# Designing a minibinder against an Mrr domain

A surface that mixes long, positively charged side chains with aromatic rings poses a double problem. A binder must supply partners for the charges and cover the rings, without stranding polar groups away from water. The site studied here, on a restriction endonuclease type IV Mrr domain-containing protein, is such a surface. None of these binders has been made or assayed, so structures and outcomes alike are computed.

Target sequence: MQEFKVERIIKEWFKKRGYIVEEEFLGPGGNKIDMRARKNQEQWIVEAKGDYDRNTAQYQVNFDTGIGQLVKSISTVNENISYAICIPFTRTEQHKRLSYRLILPKYSESIVFERLNINLILIRDDRSVEVVESKNVRKFLKNLKKSQKS

Starting binder, 75 residues: SLSYREKLGMQYAKVRADFYAVAKNVKDKKAIKAVEDQLAEVYALLINPKVSDDEVEAAVDKLEDKVFDFIDKFQ

Here is the predicted structure of the unmutated complex.
């Protein structure tokens, strides 16, 4: 799935949930943010990454770049602001394509997701959206790591 | 900024380039022709203003899956 489709899917998902969505927003220090979604006092800052590339090293770079882009946007720690990386979570093994499933277990020991309120937003094969809340990211990644050793 | 149809056109161009990067070393003419026939079919949809963006998107996505199956087989 190319990045522009990831962006369209998550934008429409937030809109259907009643959020006002702003795209290509300039954050603190002038860095570009892919998307901001606001509803009442709740705010989401979202970086979207695609998985078109067939190179594990490129998926690693894409994910790390997305994290770096979010970190530049974090000016305060506030319960009303949720940060997220939005990625396809497709079955590339069925098509011998690489996916974020191969690189995500490398982050299974990180406390950064919980500490900075960074969530994972997963786009499934049917284009449904799943949110892994920041407090659950480490457990999710550890379970993913265990399932890949079988 | 680019329209959604133009972004689908860019997706098509990238998929076509990736196909030919592998196909140039492939001797199975029947397998190449099967993908080329679908490339032509999808291009005709892509340039037709009477076809909806949703219909073009479905065709381009199906083409992308076919090209990746080809690449997985022959790379």
């Amino acid at each position: 799935m190319q990045e522009f489709k990831v962006e369209r899917i998550i934008k429409e998902w937030f809109k259907k949930r009643g959020y006002i969505v702003e795209e290509e927003f300039l954050g603190p220090g002038g860095n570009k943010i892919d998307m901001r979604a606001r509803k009442n006092q709740e705010q989401w800052i979202v970086e979207a990454k695609g998985d078109y590339d067939r190179n594990t090293a490129q998926y690693q770079v894409n994910f790390d770049t997305g994290i770096g882009q979010l970190v530049k946007s974090i000016s305060t720690v506030n319960e009303n602001i949720s940060y997220a990386i939005c990625i396809p979570f497709t079955r590339t093994e069925q098509h011998k394509r690489l996916s974020y499933r191969l690189i995500l277990p490398k982050y299974s020991e990180s406390i950064v997701f919980e500490r900075l309120n960074i969530n994972l937003i997963l786009i499934r094969d049917d284009r449904s959206v799943e949110v892994v809340e920041s407090k659950n990211v480490r457990k999710f990644l550890k379970n993913l790591k265990k399932s890949q050793k079988s | 900024s680019l329209s959604y149809r133009e972004k689908l056109g860019m997706q098509y161009a990238k998929v076509r380039a990736d196909f030919y990067a592998v196909a140039k070393n492939v001797k199975d003419k029947k397998a190449i022709k099967a993908v080329e026939d679908q490339l032509a079919e999808v291009y005709a949809l892509l340039i037709n203003p009477k076809v909806s963006d949703d219909e073009v998107e479905a065709a381009v996505d199906k083409l992308e899956d076919k090209v990746f199956d080809f690449i997985d087989k022959f790379q």

The binder's helices 1 and 3 face two regions of the target: a helical patch carrying F4, K5 and R8, with R127 on a nearby strand, and loops carrying Y52, R54 and R97. Each step is compared with the reference, the best design so far. Substitutions always belong to the binder.

## Around the target's Y52

Step 1 is E64S, in helix 3, where the glutamate lies against target Y52. Introduced into this binder, it is a predicted setback for binding. Serine holds no steady contact, and binder K14 and V15 also leave Y52, while binder Q11 leaves target F4. A long side chain here probably helps seat both helices.

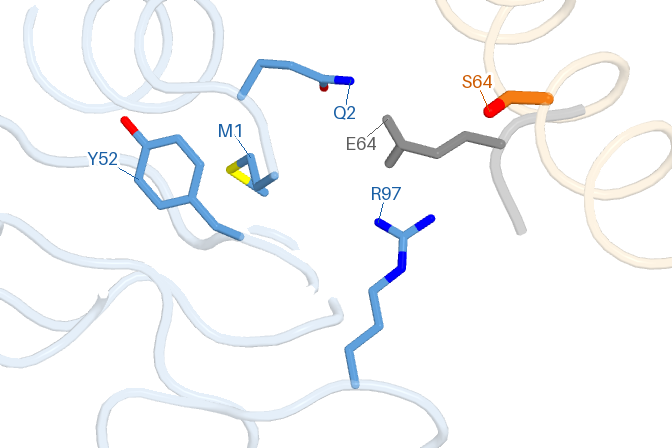
E64S near target M1, Q2, Y52 and R97, with the old side chain gray, the new one orange and target residues blue. Only one of the repeated predictions is pictured each time, with dashes for its possible hydrogen bonds; some don't hold up in repeat predictions, and the text doesn't count them.

Step 2 combines V15K, E64S and Q75R. The valine and glutamate both touch target Y52, while the loop glutamine has no steady partner. With these substitutions, the binder is expected to bind less tightly. No reliable binding arrangement emerges. Added positive charge may suit this basic surface poorly, but E64S is unfavorable even alone.

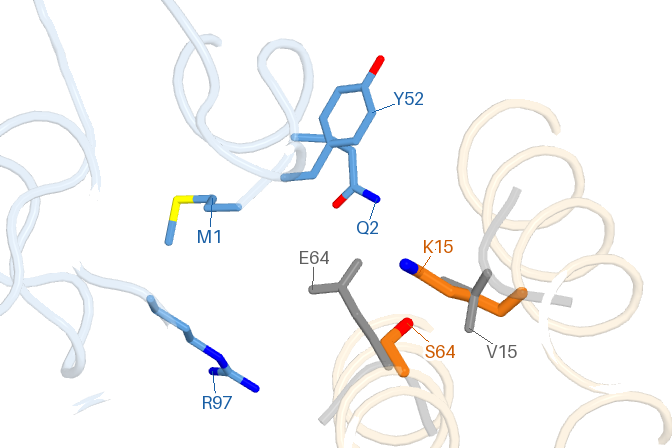
E64S and V15K, with target M1, Q2, Y52 and R97.

Step 3 makes Q11W, E64H and F68D. Binder Q11, in helix 1, touches target Q2 and F4 and hydrogen-bonds to K5. Binder E64 and F68 share target Y52, and F68 also reaches R54 and R97. There is reason to expect that the trio makes binding weaker. The complex again cannot be modelled with confidence, and no single substitution can be blamed.

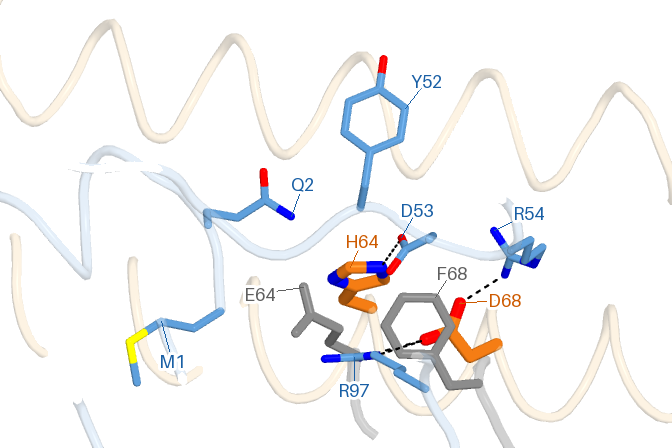
F68D and E64H, with target M1, Q2, Y52, D53, R54 and R97.

## Helix 1 and the target's aromatic rings

Step 4 pairs Y4W with E64Q. The tyrosine rests on target F4 and R8, hydrogen-bonding to the latter, and the glutamate rests on Y52. As for this pair, the binder ends up binding better in the prediction, and the design becomes the reference. Tryptophan gives up the hydrogen bond but covers target K5 as well as F4 and R8, while glutamine stays on Y52. A broad ring plausibly suits the carbon stems of basic residues, though either substitution could supply the gain.

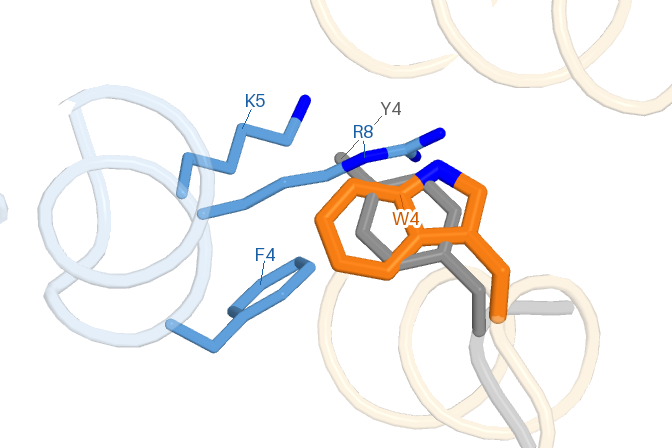
Y4W, with target F4, K5 and R8.

Step 5 tries K14R and D72T. The lysine, in helix 1, leans on target Y52, and the aspartate, in helix 3, now forms a salt bridge with target R54. Together they are a neutral change for predicted binding, and neither is kept. Arginine adds a hydrogen bond to the Y52 backbone, while threonine finds no steady partner. A gain and a loss may cancel.

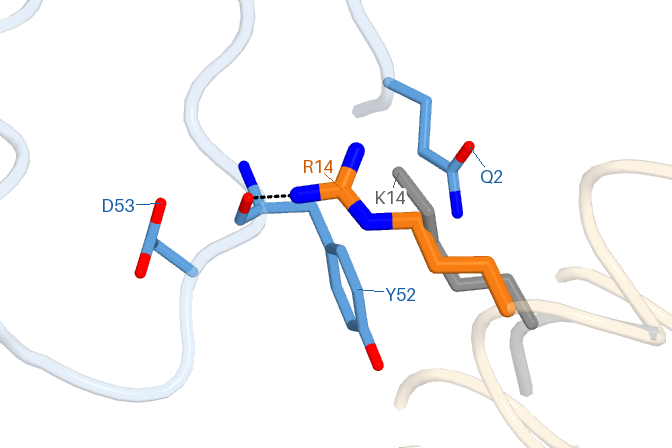
K14R, with target Q2, Y52 and D53.

Step 6 makes K14R alone, replacing the same lysine on target Y52. The binder is expected to bind just as tightly, so the reference stands. Arginine hydrogen-bonds with Y52 and pairs with target D53, but binder D72 loses its salt bridge to target R54, which may offset the benefit.

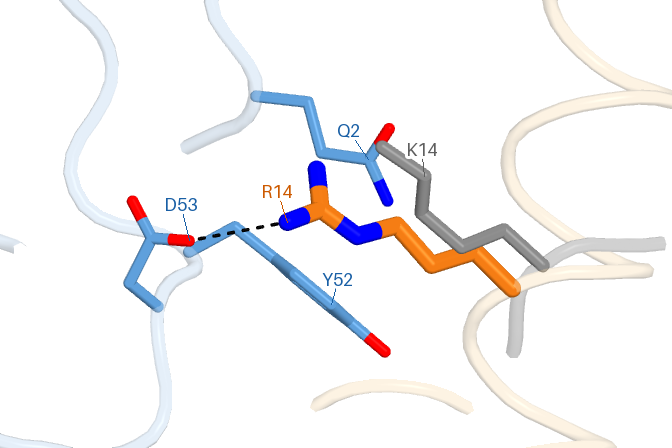
K14R, with target Q2, Y52 and D53.

## The loop carrying Y52 and R54

Step 7 introduces V60L and F68V in helix 3. The valine has no steady target contact, and the phenylalanine lies on target Y52 and R54. There is reason to expect that the pair makes binding stronger, and both are carried forward. L60 still has no partner, and V68 keeps only Y52. Meanwhile binder D72 switches from target R54 to R97, and binder Q64 hydrogen-bonds to target Q2. Removing the ring may let the helix settle differently, although leucine could also help by stabilizing it.

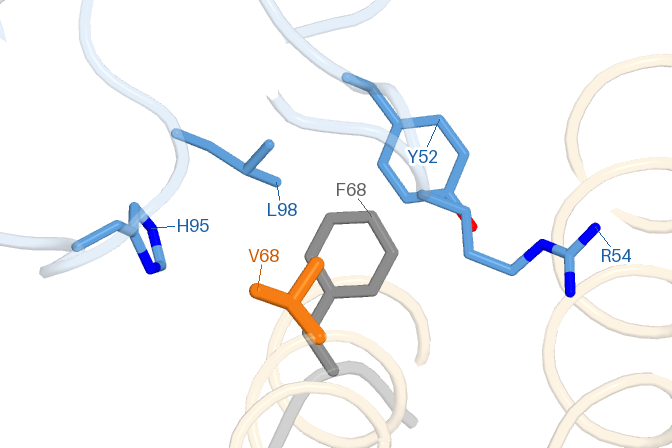
F68V, with target Y52, R54, H95 and L98.

Step 8 applies K14R to this new reference, where the lysine still touches target Y52. This time the binder ends up binding better in the model, and R14 is kept. Arginine lies on Y52, hydrogen-bonds to its backbone and forms a salt bridge with target D53. Binder D72, now paired with target R97, has no R54 bridge to lose, which may explain the difference from step 6.

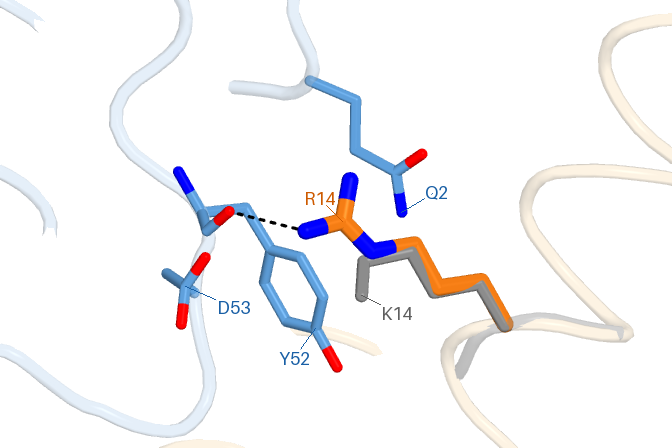
K14R, with target Q2, Y52 and D53.

## The target's N-terminal patch and its neighbors

Step 9 makes L8R and Q11W. Both old residues touch target F4, and the glutamine also contacts Q2 and hydrogen-bonds to K5. Introduced into this binder, the pair is a large predicted setback. Both replacements still reach F4, and tryptophan adds Y52, but the binder shifts. The hydrogen bond to target K5 disappears, as does the one from binder R14 to the Y52 backbone. Extra bulk probably disturbs the seating of helix 1.

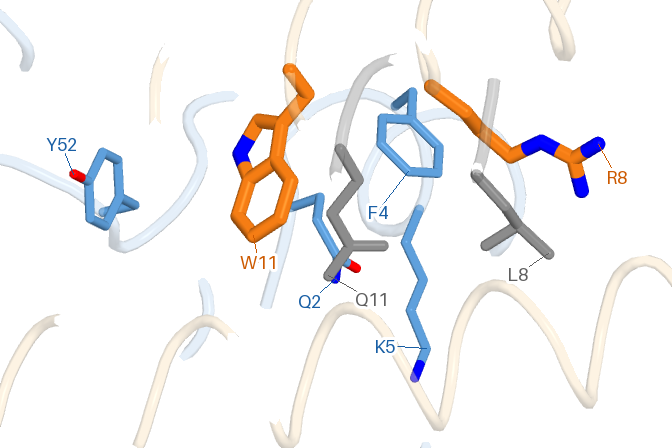
Q11W and L8R, with target Q2, F4, K5 and Y52.

Step 10 is E57S with D72Y, in helix 3. The glutamate forms salt bridges with target K5 and R127, and the aspartate with R97. With these substitutions, the binder is expected to bind less tightly. Serine hydrogen-bonds to K5 and tyrosine rests on R97, but the salt bridges are gone, and several contacts with target R54 lapse. Neutral groups seem to be poor replacements for at least one of these acids.

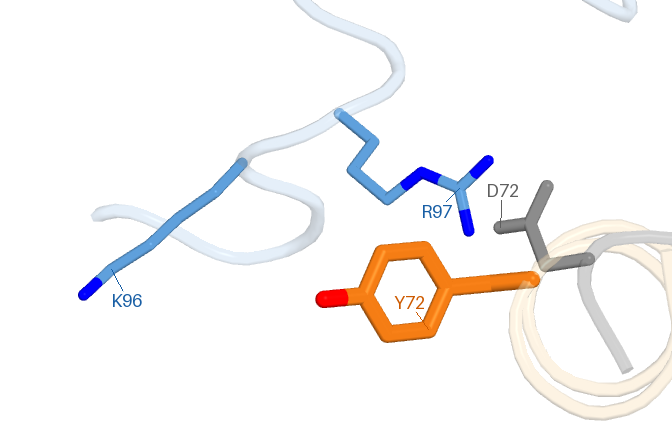
D72Y, with target K96 and R97.

Step 11 is E57D, shortening the acid that pairs with target K5 and R127. There is reason to expect that it makes binding neither stronger nor weaker, and it is set aside. Aspartate preserves both salt bridges and adds a backbone hydrogen bond with K5, while binder Q75 loses its bond to the target R54 backbone. Either length appears adequate here.

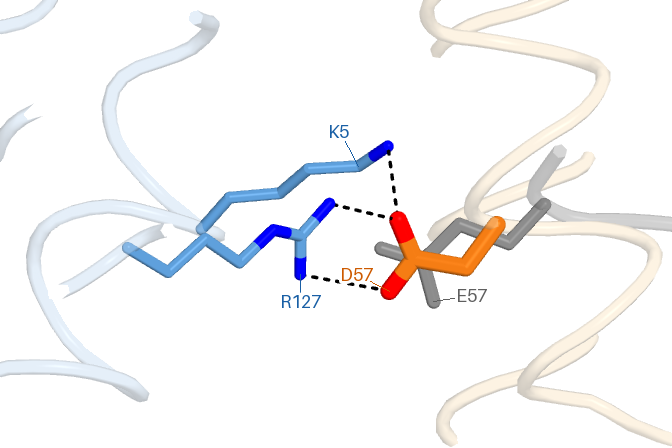
E57D, with target K5 and R127.

Step 12 combines Q11H, R14K and Q64E. Binder Q11 touches target Q2 and F4 and bonds to K5, R14 holds Y52 and D53, and Q64 bonds to Q2 while touching Y52. The binder ends up binding far worse in the prediction. Histidine bonds to Q2 instead of K5, and lysine retains only its packing on Y52. Glutamate bonds to the target M1 backbone but sits near the like charge of D51. The lost polar contacts of helix 1 are a plausible cause, though nothing is isolated.

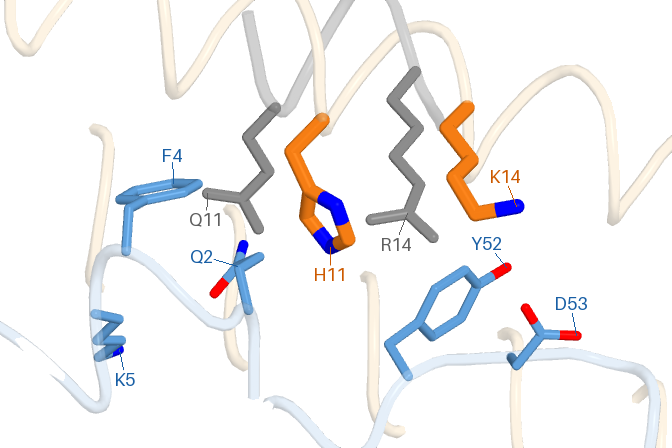
Q11H and R14K, with target Q2, F4, K5, Y52 and D53.

Step 13 makes W4Y and R14K. The tryptophan covers target F4, K5 and R8, and the arginine engages Y52 and D53. Together the reversions are a large setback for predicted binding. Tyrosine regains its hydrogen bond to R8 but leaves K5, and lysine loses the D53 bridge and the Y52 backbone bond. This fits step 8, although the tryptophan's share remains unknown.

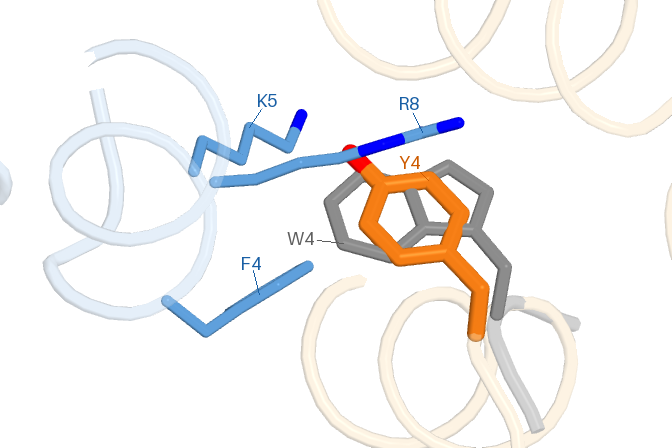
W4Y, with target F4, K5 and R8.

## Facing the target's K5, R54 and R127

Step 14 pairs A21V with D61N. The alanine, in helix 1, touches target R54, and the aspartate, in helix 3, forms salt bridges with K5 and R127. With this pair, the binder is expected to bind far less tightly. No dependable pose is found. Removing a charge between basic residues is the natural suspect, but valine may contribute.

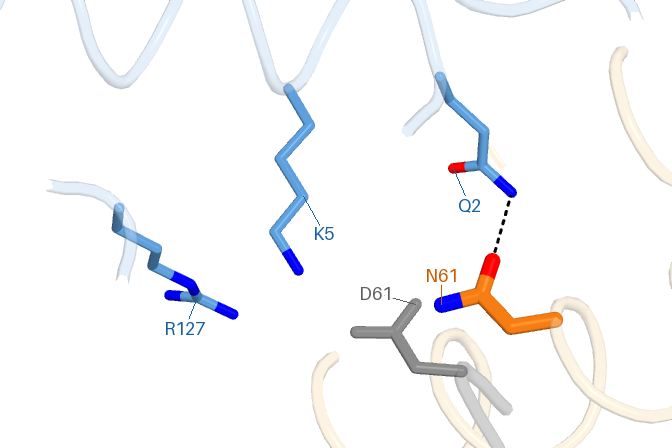
D61N, with target Q2, K5 and R127.

Step 15 is A21L, enlarging the alanine beside target R54. There is reason to expect that binding becomes neither stronger nor weaker, and the reference stays. Leucine touches the same arginine. The position evidently has room, which hints that D61N is the greater problem in step 14.

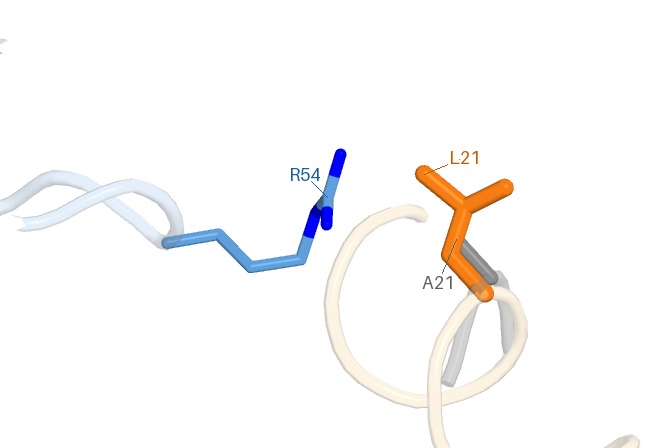
A21L, with target R54.

Step 16 is D61E, lengthening the acid that pairs with target K5 and R127. The binder ends up binding far worse in the model, with no trustworthy placement on the target. Since the charge is unchanged, geometry probably matters, at least with these neighbors.

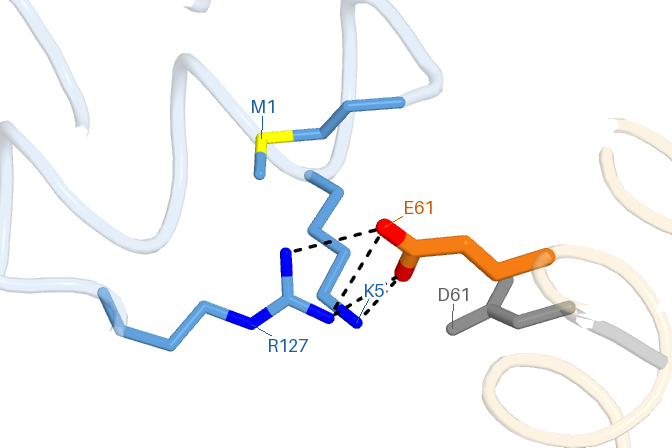
D61E, with target M1, K5 and R127.

Step 17 combines E57D, D61E and Q64E. Both old acids pair with target K5 and R127, and the glutamine contacts Q2 and Y52. Introduced together, they are a predicted improvement and give a new reference. D57 holds both salt bridges, while E61 pairs with K5 and rests on target M1. E64 bonds to Q2 and the M1 backbone despite the nearby target D51, and binder V68 and I71 gain target L98. Shortening one acid may make room for lengthening the next, though Q64E could also contribute. Single-substitution results need not add up.

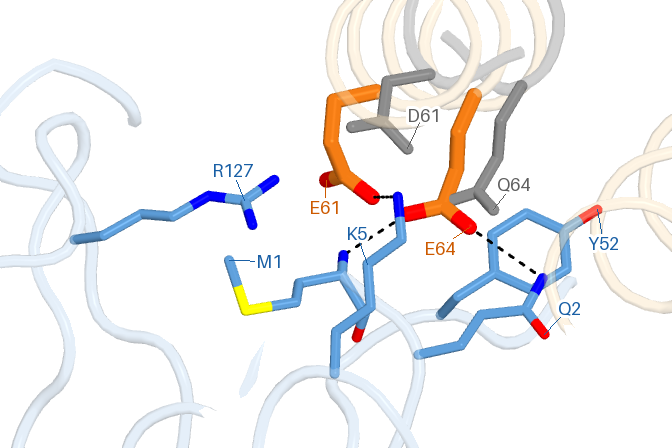
Q64E and D61E, with target M1, Q2, K5, Y52 and R127.

Step 18 makes W4Y and Q11D. The tryptophan covers target F4, K5 and R8, and the glutamine touches Q2 and F4 and bonds to K5. With this pair, the binder is expected to bind far less tightly. Tyrosine leaves K5 and aspartate forms a salt bridge with it, but the binder moves, and its R14 loses target Y52 and D53 entirely. The new charge pair apparently cannot repay that displacement.

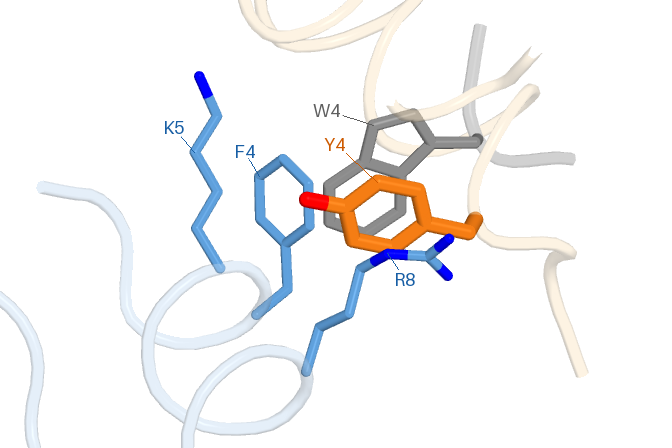
W4Y, with target F4, K5 and R8.

## What this target wants

The best design is that of step 17, which differs from the start by Y4W, K14R, E57D, V60L, D61E and F68V. It has a confidently modelled interface and is predicted to bind far better than the starting binder.

Final sequence: SLSWREKLGMQYARVRADFYAVAKNVKDKKAIKAVEDQLAEVYALLINPKVSDDEVDAALEKLEDKVVDFIDKFQ

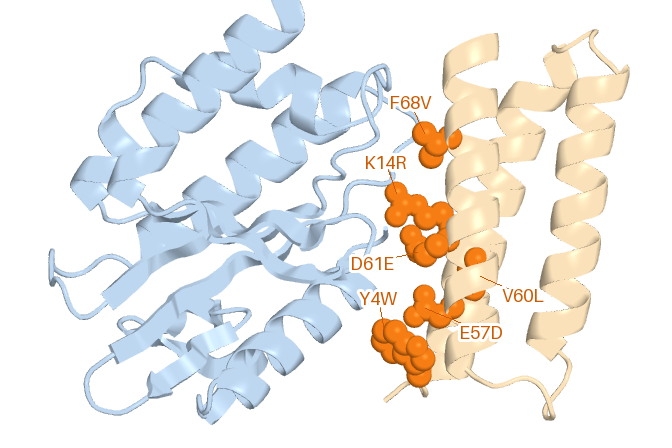
The whole final complex, with the target pale blue, the binder pale orange and side chains that differ from the start as orange spheres.

On binder helix 1, the predictions favor a broad aromatic ring at position 4 over target F4, K5 and R8, with L8 and Q11 retained beside F4. At position 14 they favor arginine, reaching target Y52 and D53, once L60 and V68 are in place.

On helix 3, they favor acids at 57 and 61 facing target K5 and R127, with glutamate at 61 succeeding only alongside D57 and E64. Position 64 suits a long polar side chain against target Y52, position 68 a compact hydrophobic one (tested only with L60), and position 72 an acid near target R97.

The predictions argue against serine at 64, against removing the acids that face the target's basic residues, and against disturbing Q11, although the latter two kinds of change appear only in combinations. They also favor judging each substitution with its neighbors, since a new contact can come at the cost of established ones.